The target is a bacterial amidohydrolase. The site on it is a largely helical surface with both nonpolar and charged side chains, and the binder is a 63-residue minibinder.

Target sequence: MNQDELIASFQGVLAHLWMIRTFLKHADEIQDDENMLEVPRTLFDYIRATEPAYQRADWADFFHRLNGKFSRLKKANIYYQENFKTFSDHTNFQMAASSLAACVSRLQELLTLVDKLPQQPLPSSDPTV

Starting binder: SDKDEKLIKEVIELLEKIASGSESPLDVAKRFEKAILDAKPSFKLFEAVTLYFLKVLQYLQSQ

This is the structural model for those sequences.
């Protein structure tokens, strides 16, 4: 998988995360629960952290942010998987659980593939010239 | 209702844009959220259109 294919794959997963966030942010069942509301907040923050790098076509920074923010996203997934049934047994909450688990699994796979790209010199933050 | 029909048509159009690749999937997902906020659908309609959209995105992610 080349760099362009990886970027496109990440964007597809980010769109999927945005949809999960959209459902959760607007679900009446969770509006008063501070801990569950951290889940859609974490999805939003994960996506937003990558947008400036994407807009600049700074792919090293794009991948760095996707990797650096991933641990918090994994924790949000674990929390959602453990707790969503206490808020609702509707199909939507189960579908959001399946979708979020799939997104996290796919992100891990894509991040591993980034490590296998032909290595490029990173721009140094201290070149005097 | 007329609002419900408008939302369903808009969702179908957004899904066609993802399938054709004519727009970025993330931009389309953001437009879906705006459509929901504007239409203020019943919970059942919100559930149905959101589930359908999620299934399409899951399919595209598996490609």
């Amino acid at each position: 998988m080349n760099q362009d294919e990886l970027i496109a794959s990440f964007q597809g997963v980010l769109a999927h995360l945005w949809m999960i966030r959209t459902f959760l942010k607007h679900a009446d069942e969770i509006q008063d629960d501070e801990n569950m509301l951290e889940v859609p907040r974490t999805l939003f923050d994960y996506i937003r952290a990558t947008e400036p790098a994407y807009q600049r076509a700074d792919w090293a920074d794009f991948f760095h942010r996707l990797n650096g923010k991933f641990s918090r996203l994994k924790k949000a997934n674990i929390y959602y998987q453990e707790n969503f049934k206490t808020f609702s047994d509707h199909t939507n909450f189960q579908m959001a659980a399946s979708s979020l688990a799939a997104c996290v699994s796919r992100l891990q796979e894509l991040l591993t593939l980034v490590d296998k790209l032909p290595q490029q010199p990173l721009p140094s933050s201290d070149p005097t010239v | 209702s007329d609002k419900d029909e408008k939302l369903i048509k808009e969702v179908i159009e957004l899904l066609e844009k993802i399938a054709s690749g004519s727009e970025s999937p993330l931009d389309v997902a953001k437009r879906f959220e705006k459509a929901i906020l504007d239409a203020k659908p019943s919970f059942k309609l919100f559930e149905a259109v959101t589930l359908y959209f999620l299934k399409v995105l899951q399919y595209l992610q598996s490609q």

All structures and binding outcomes here are computed, and none is measured in a laboratory. Each round makes replacements in the best binder so far, called the reference, beginning with the starting design.

Round 1 concerns binder F43, on helix 3, which only grazes target E29. What happens to binding when the binder carries F43K?

Result: Predicted binding improves greatly, and this variant becomes the reference. K43 forms a salt bridge with target E29, so the gain probably comes from putting a positive charge beside an acidic loop that offers little to an aromatic ring.

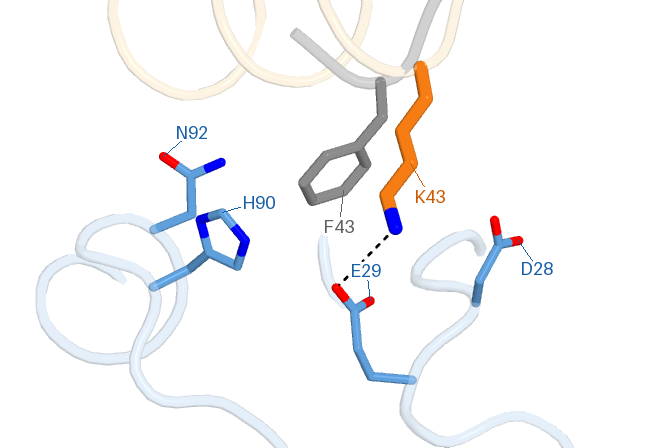
F43K near target D28, E29, H90 and N92, with the old side chain gray, the new one orange and target residues blue. The close-ups each come from a single predicted structure, whose polar contacts are dashed; the text counts only contacts that most of the models share.

In round 2, binder Q58, on helix 3, rests against target H16 and hydrogen-bonds to S98. What does Q58I do to the interaction?

Result: Nothing notable is predicted, and the reference stays. Isoleucine lies against target H16, M95, S98 and S99, and that packing may offset the lost hydrogen bond.

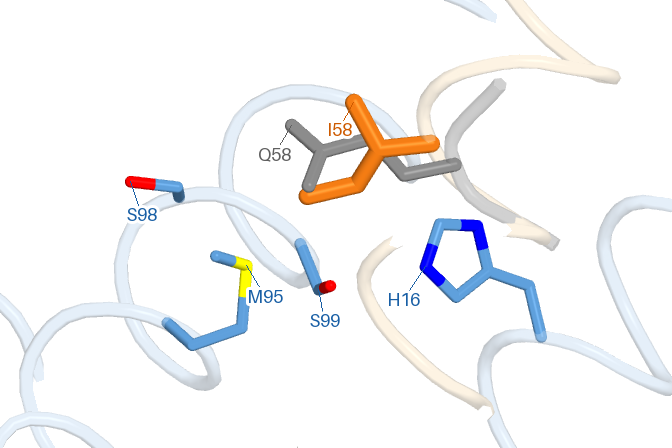
Q58I beside target H16, M95, S98 and S99.

Round 3 alters two binder helices. On helix 2, P25 touches target Q11 and A15, and L26 touches L14, W18 and I47. On helix 3, L51 meets target N92 and M95, and K55 meets M95. Does P25L+L26A+L51M+K55E reduce affinity?

Result: Yes, predicted affinity falls sharply. L25, M51 and E55 all still touch the target, but A26 hardly reaches it. Losing the leucine's nonpolar contacts is a plausible cause, though no replacement is tested alone.

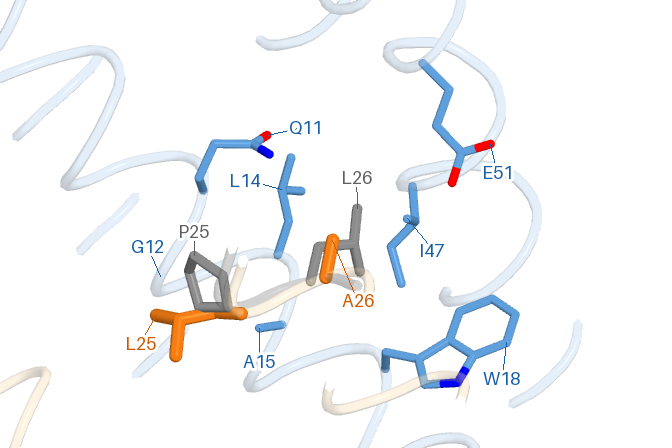
L26A and P25L near target Q11, G12, L14, A15, W18 and I47.

In round 4, binder A29, on helix 2, sits against target A15, W18 and M19. Binder K43 pairs with target E29, L54 touches M19 and I20, and Q58 meets H16 and S98. What happens to binding with A29I+K43Y+L54F+Q58S?

Result: Predicted binding deteriorates badly. I29 keeps the same neighbors and F54 reaches more, but Y43 gives up the salt bridge and S58 makes scant contact. Lost charge pairing and crowding could both contribute.

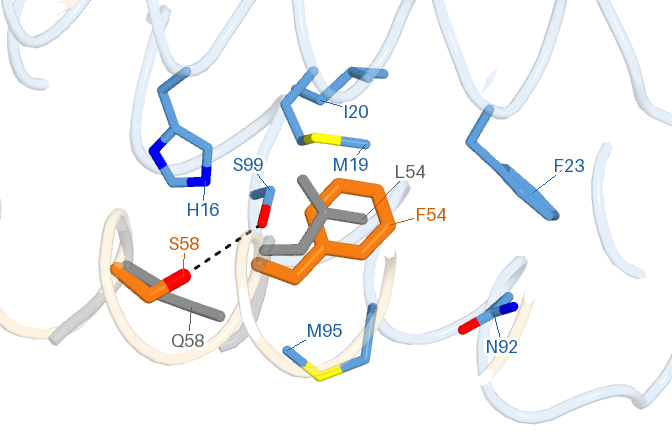
L54F and Q58S among target H16, M19, I20, F23, M95 and S99.

In round 5, binder L37, on helix 2, just brushes target H26. On helix 3, binder T50, F53 and K55 touch target F23, M19 and M95, respectively. What does L37E+T50M+F53I+K55Y do to the interaction?

Result: It tightens the modelled interaction, and all four replacements enter the reference. E37 forms a salt bridge with target K25 and a hydrogen bond to H26, while M50 spreads across target M19, T22 and F23. I53 and Y55 keep the old partners. The new polar pairing and wider packing are likely contributors, but their effects cannot be separated.

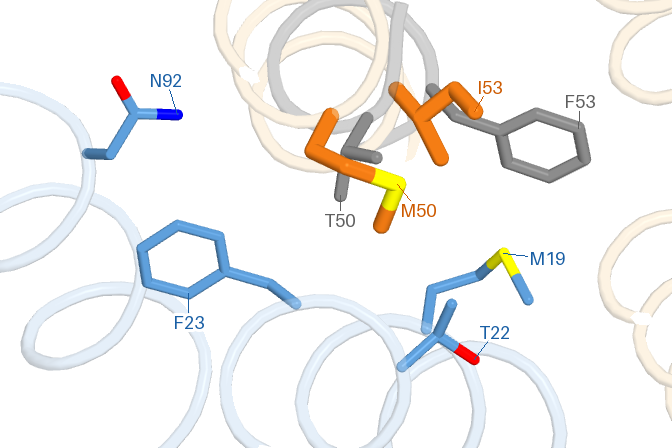
T50M and F53I with target M19, T22, F23 and N92.

In round 6, binder A29 touches target A15 and W18, and binder E47 lies near the like-charged target E29 and makes a backbone hydrogen bond with N92. Binder L51 meets target T91, N92 and M95, while L54 meets M19, I20, M95 and A96. Does A29L+E47D+L51K+L54N reduce affinity?

Result: Yes, computed affinity decreases. D47 touches target H90, K51 hydrogen-bonds to T91, and N54 bonds to H16 and S99. However, L29 loses target W18, and binder S24 and P25 lose Q11. The larger residue at 29 may displace helix 2, although the other replacements could share the blame.

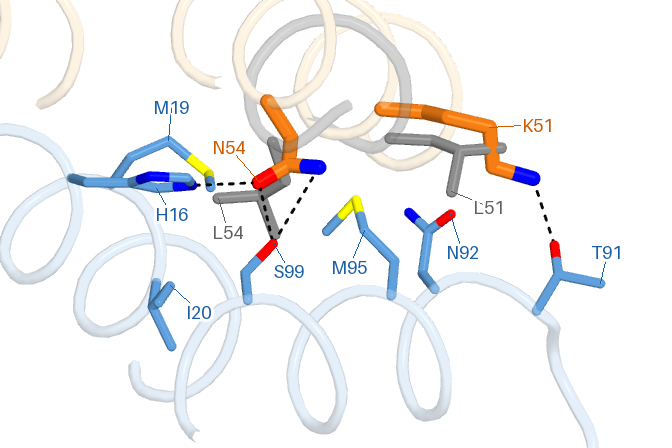
L54N and L51K near target H16, M19, T91, M95 and S99.

Round 7 turns to binder S24, a loop residue just before helix 2 that hydrogen-bonds to target Q11. What happens to binding with S24L?

Result: Binding is predicted to deteriorate. Leucine settles against target A15 and M19 instead, and binder P25 loses target Q11 and G12. A nonpolar side chain cannot supply the hydrogen bond, which probably helps position this end of the helix.

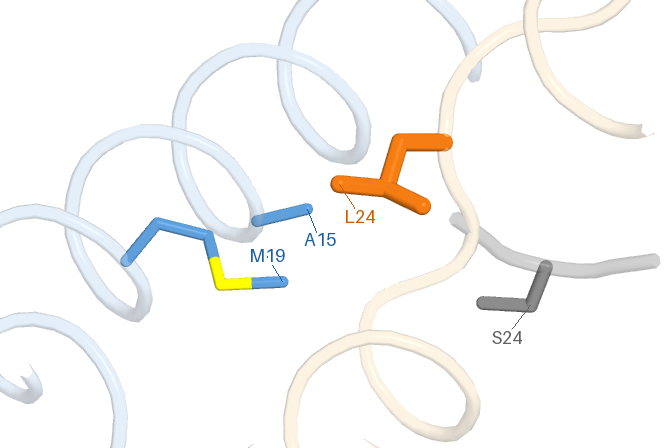
S24L near target A15 and M19, with the old binder laid onto the new pose.

In round 8, binder I36, on helix 2, has only glancing contact with target T22. What does I36V do to the interaction?

Result: The modelled interaction holds, and the reference keeps I36. The shorter valine has no consistent target contact, but there seems to be little to lose here.

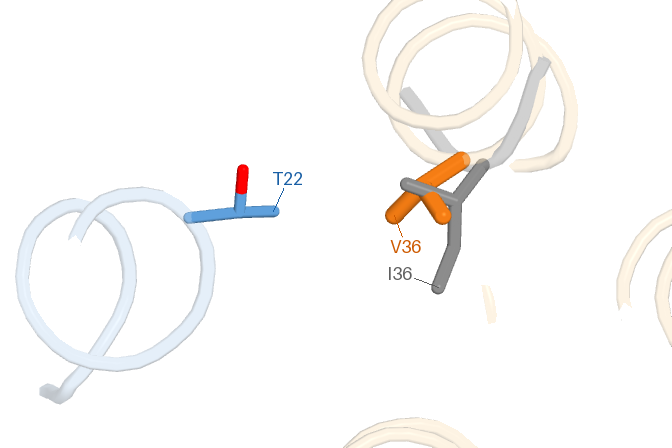
I36V beside target T22.

In round 9, binder F32, on helix 2, leans on target M19. Does F32I reduce affinity?

Result: No, predicted affinity increases, and I32 joins the reference. It still touches target M19, while binder A29, E33 and E47 gain packing against target M19, T22 and N92, respectively, and binder Y55 eases off M95. The smaller side chain may let its neighbors sit closer.

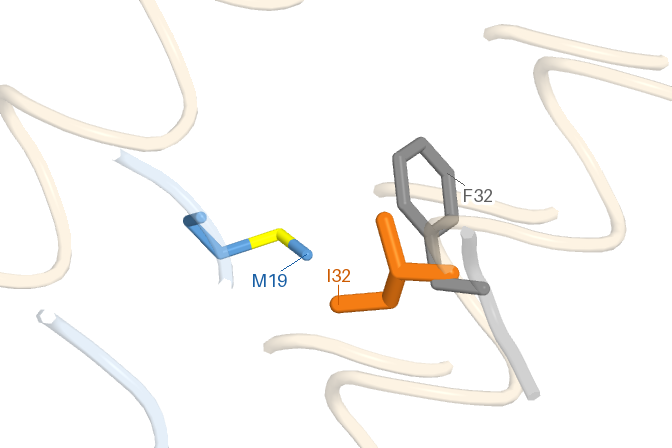
F32I against target M19.

Round 10 returns to binder S24 and its hydrogen bond with target Q11. What happens to binding with S24N?

Result: Predicted binding stays level, so S24 remains. Asparagine keeps the bond to target Q11 and adds one to Y54. Together with S24L, this suggests that keeping the Q11 bond matters more than adding another.

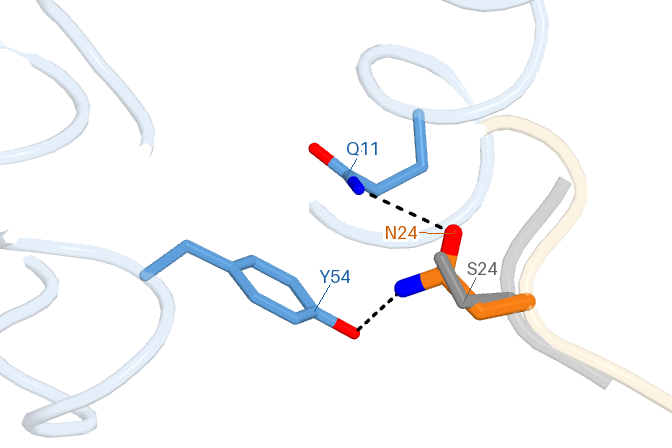
S24N with target Q11 and Y54.

In round 11, binder L54 nestles among target M19, I20, M95 and A96. What does L54Q do to the interaction?

Result: Nothing notable is predicted, and L54 stays. Glutamine retains most of the packing and hydrogen-bonds to target H16, S99 and the M19 backbone. These partners may repay the usual cost of burying a polar group.

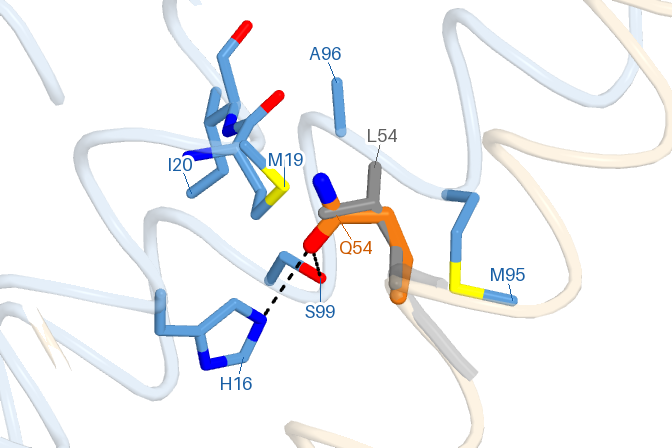
L54Q among target H16, M19, I20, M95, A96 and S99.

In round 12, binder L26 touches target L14, W18, I47 and E51, and E37 engages K25 and H26. On helix 3, binder L57 meets target H16 and M19, while Q61 hydrogen-bonds to H16 and the A102 backbone and touches R106. Does L26I+E37P+L57A+Q61M reduce affinity?

Result: Yes, computed affinity drops steeply. I26 keeps most contacts, but P37 has no lasting ones, A57 loses target M19, and M61 trades hydrogen bonds for packing. Proline may also disturb helix 2, so several causes are possible.

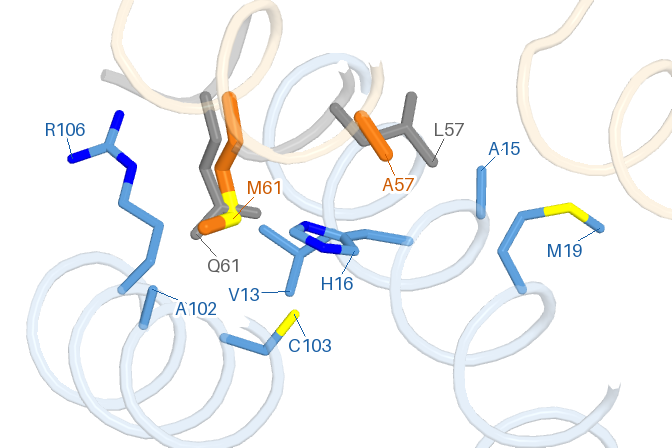
Q61M and L57A near target V13, H16, M19, A102, C103 and R106.

In round 13, binder E33, on helix 2, forms salt bridges with target R21 and K25, hydrogen-bonds to W18 and touches T22. Binder I53 meets target M19, Y55 skims M95, and Q58 touches H16 and bonds to S98, S99 and the M95 backbone. What happens to binding with E33W+I53Y+Y55L+Q58H?

Result: Predicted binding becomes far weaker. All four new residues touch the target, but the salt bridges and hydrogen bonds of E33 and Q58 vanish, and binder A29 and I32 lose target M19. Since position 58 tolerates isoleucine, the lost charge at 33 or the added aromatic bulk seems a likelier cause, though neither is isolated.

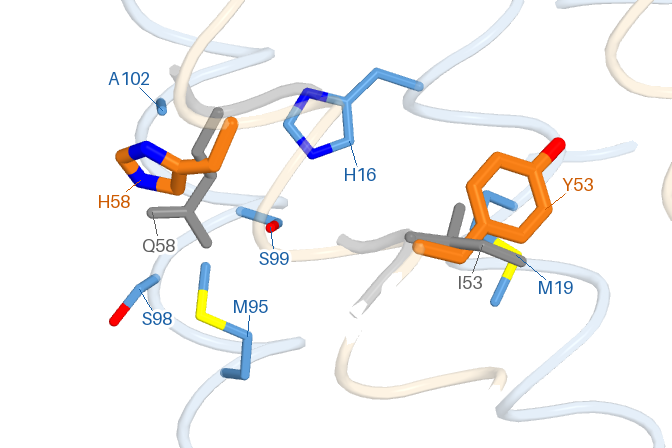
Q58H and I53Y with target H16, M19, M95, S98, S99 and A102.

In round 14, binder A29 sits against target A15, W18 and M19. What does A29E do to the interaction?

Result: It greatly loosens the modelled interaction. The glutamate touches target A15 and M19 but not W18, and binder S24, P25 and L26 lose contacts too. A longer, charged side chain probably fits poorly in this snug, nonpolar spot.

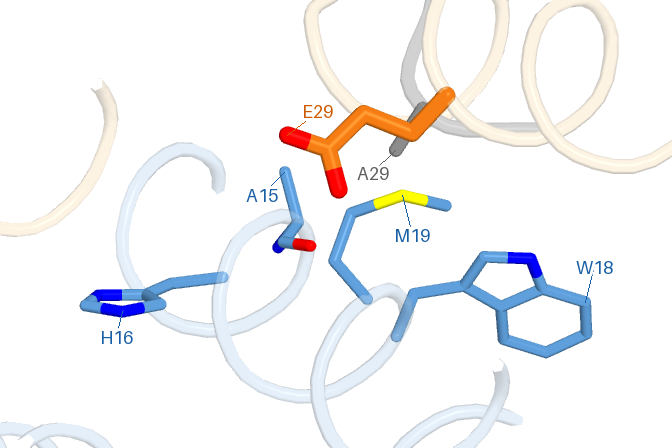
A29E beside target A15, H16, W18 and M19.

Round 15 starts from the same binder alanine, again against target A15, W18 and M19. Does A29Y reduce affinity?

Result: Yes, predicted affinity decreases by a wide margin. Tyrosine touches target L14, A15 and W18 and hydrogen-bonds to E51, but it loses M19, and binder L26 loses target L14. With charged and aromatic residues both faring poorly, size is the likely shared problem.

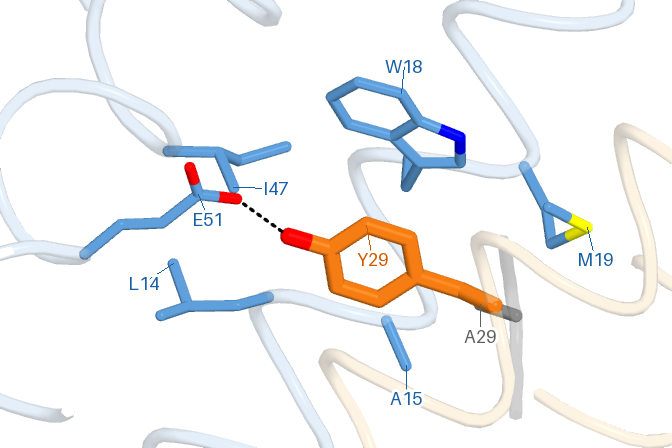
A29Y among target L14, A15, W18, M19, I47 and E51.

In round 16, binder Q58 touches target H16 and hydrogen-bonds to S98, S99 and the M95 backbone. What happens to binding with Q58L?

Result: Binding is expected to stay level, and the reference is unchanged. Leucine keeps only the contact with target H16, so the contacts do not explain the outcome. As with Q58I, the glutamine's hydrogen bonds appear dispensable.

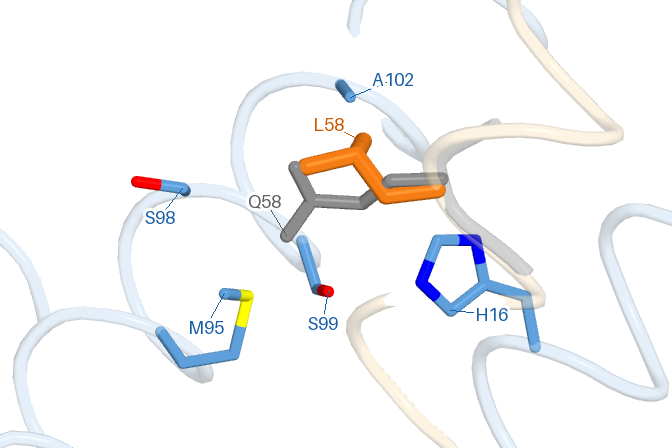
Q58L near target H16, M95, S98, S99 and A102.

The best design overall is the reference from round 9. It carries F32I+L37E+F43K+T50M+F53I+K55Y and is predicted to bind far better than the start, with a confidently modelled interface.

Final binder: SDKDEKLIKEVIELLEKIASGSESPLDVAKRIEKAIEDAKPSKKLFEAVMLYILYVLQYLQSQ

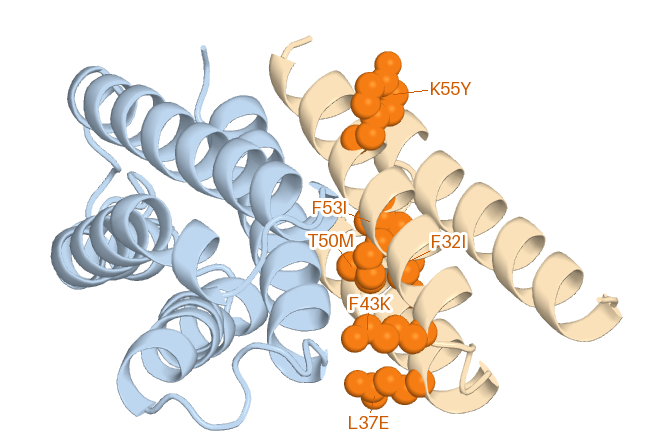
The whole final complex, with the target pale blue, the binder pale orange and side chains that differ from the start as orange spheres.

Against this target, the predictions favor a nonpolar center bordered by matched charges. In the center, binder I32, M50, I53, L54 and L57 gather around target M19, while binder L26 covers target L14, W18 and I47, F46 covers F23, and L51 covers M95. At the border, they favor lysine at binder 43, facing target D28 and E29. The best design also pairs binder K30 with target E51, E33 with R21 and K25, and E37 with K25, and bonds binder Q61 to target H16, though none of these is tested alone.

The predictions further favor a small residue at binder 29, isoleucine over phenylalanine at 32, and a hydrogen-bonding side chain at 24. They tolerate valine at 36, glutamine at 54, and isoleucine or leucine at 58. They argue against bulk or charge at 29 and leucine at 24 and, less certainly, against trimming L26 or L57, removing the charge at 33, or placing proline at 37.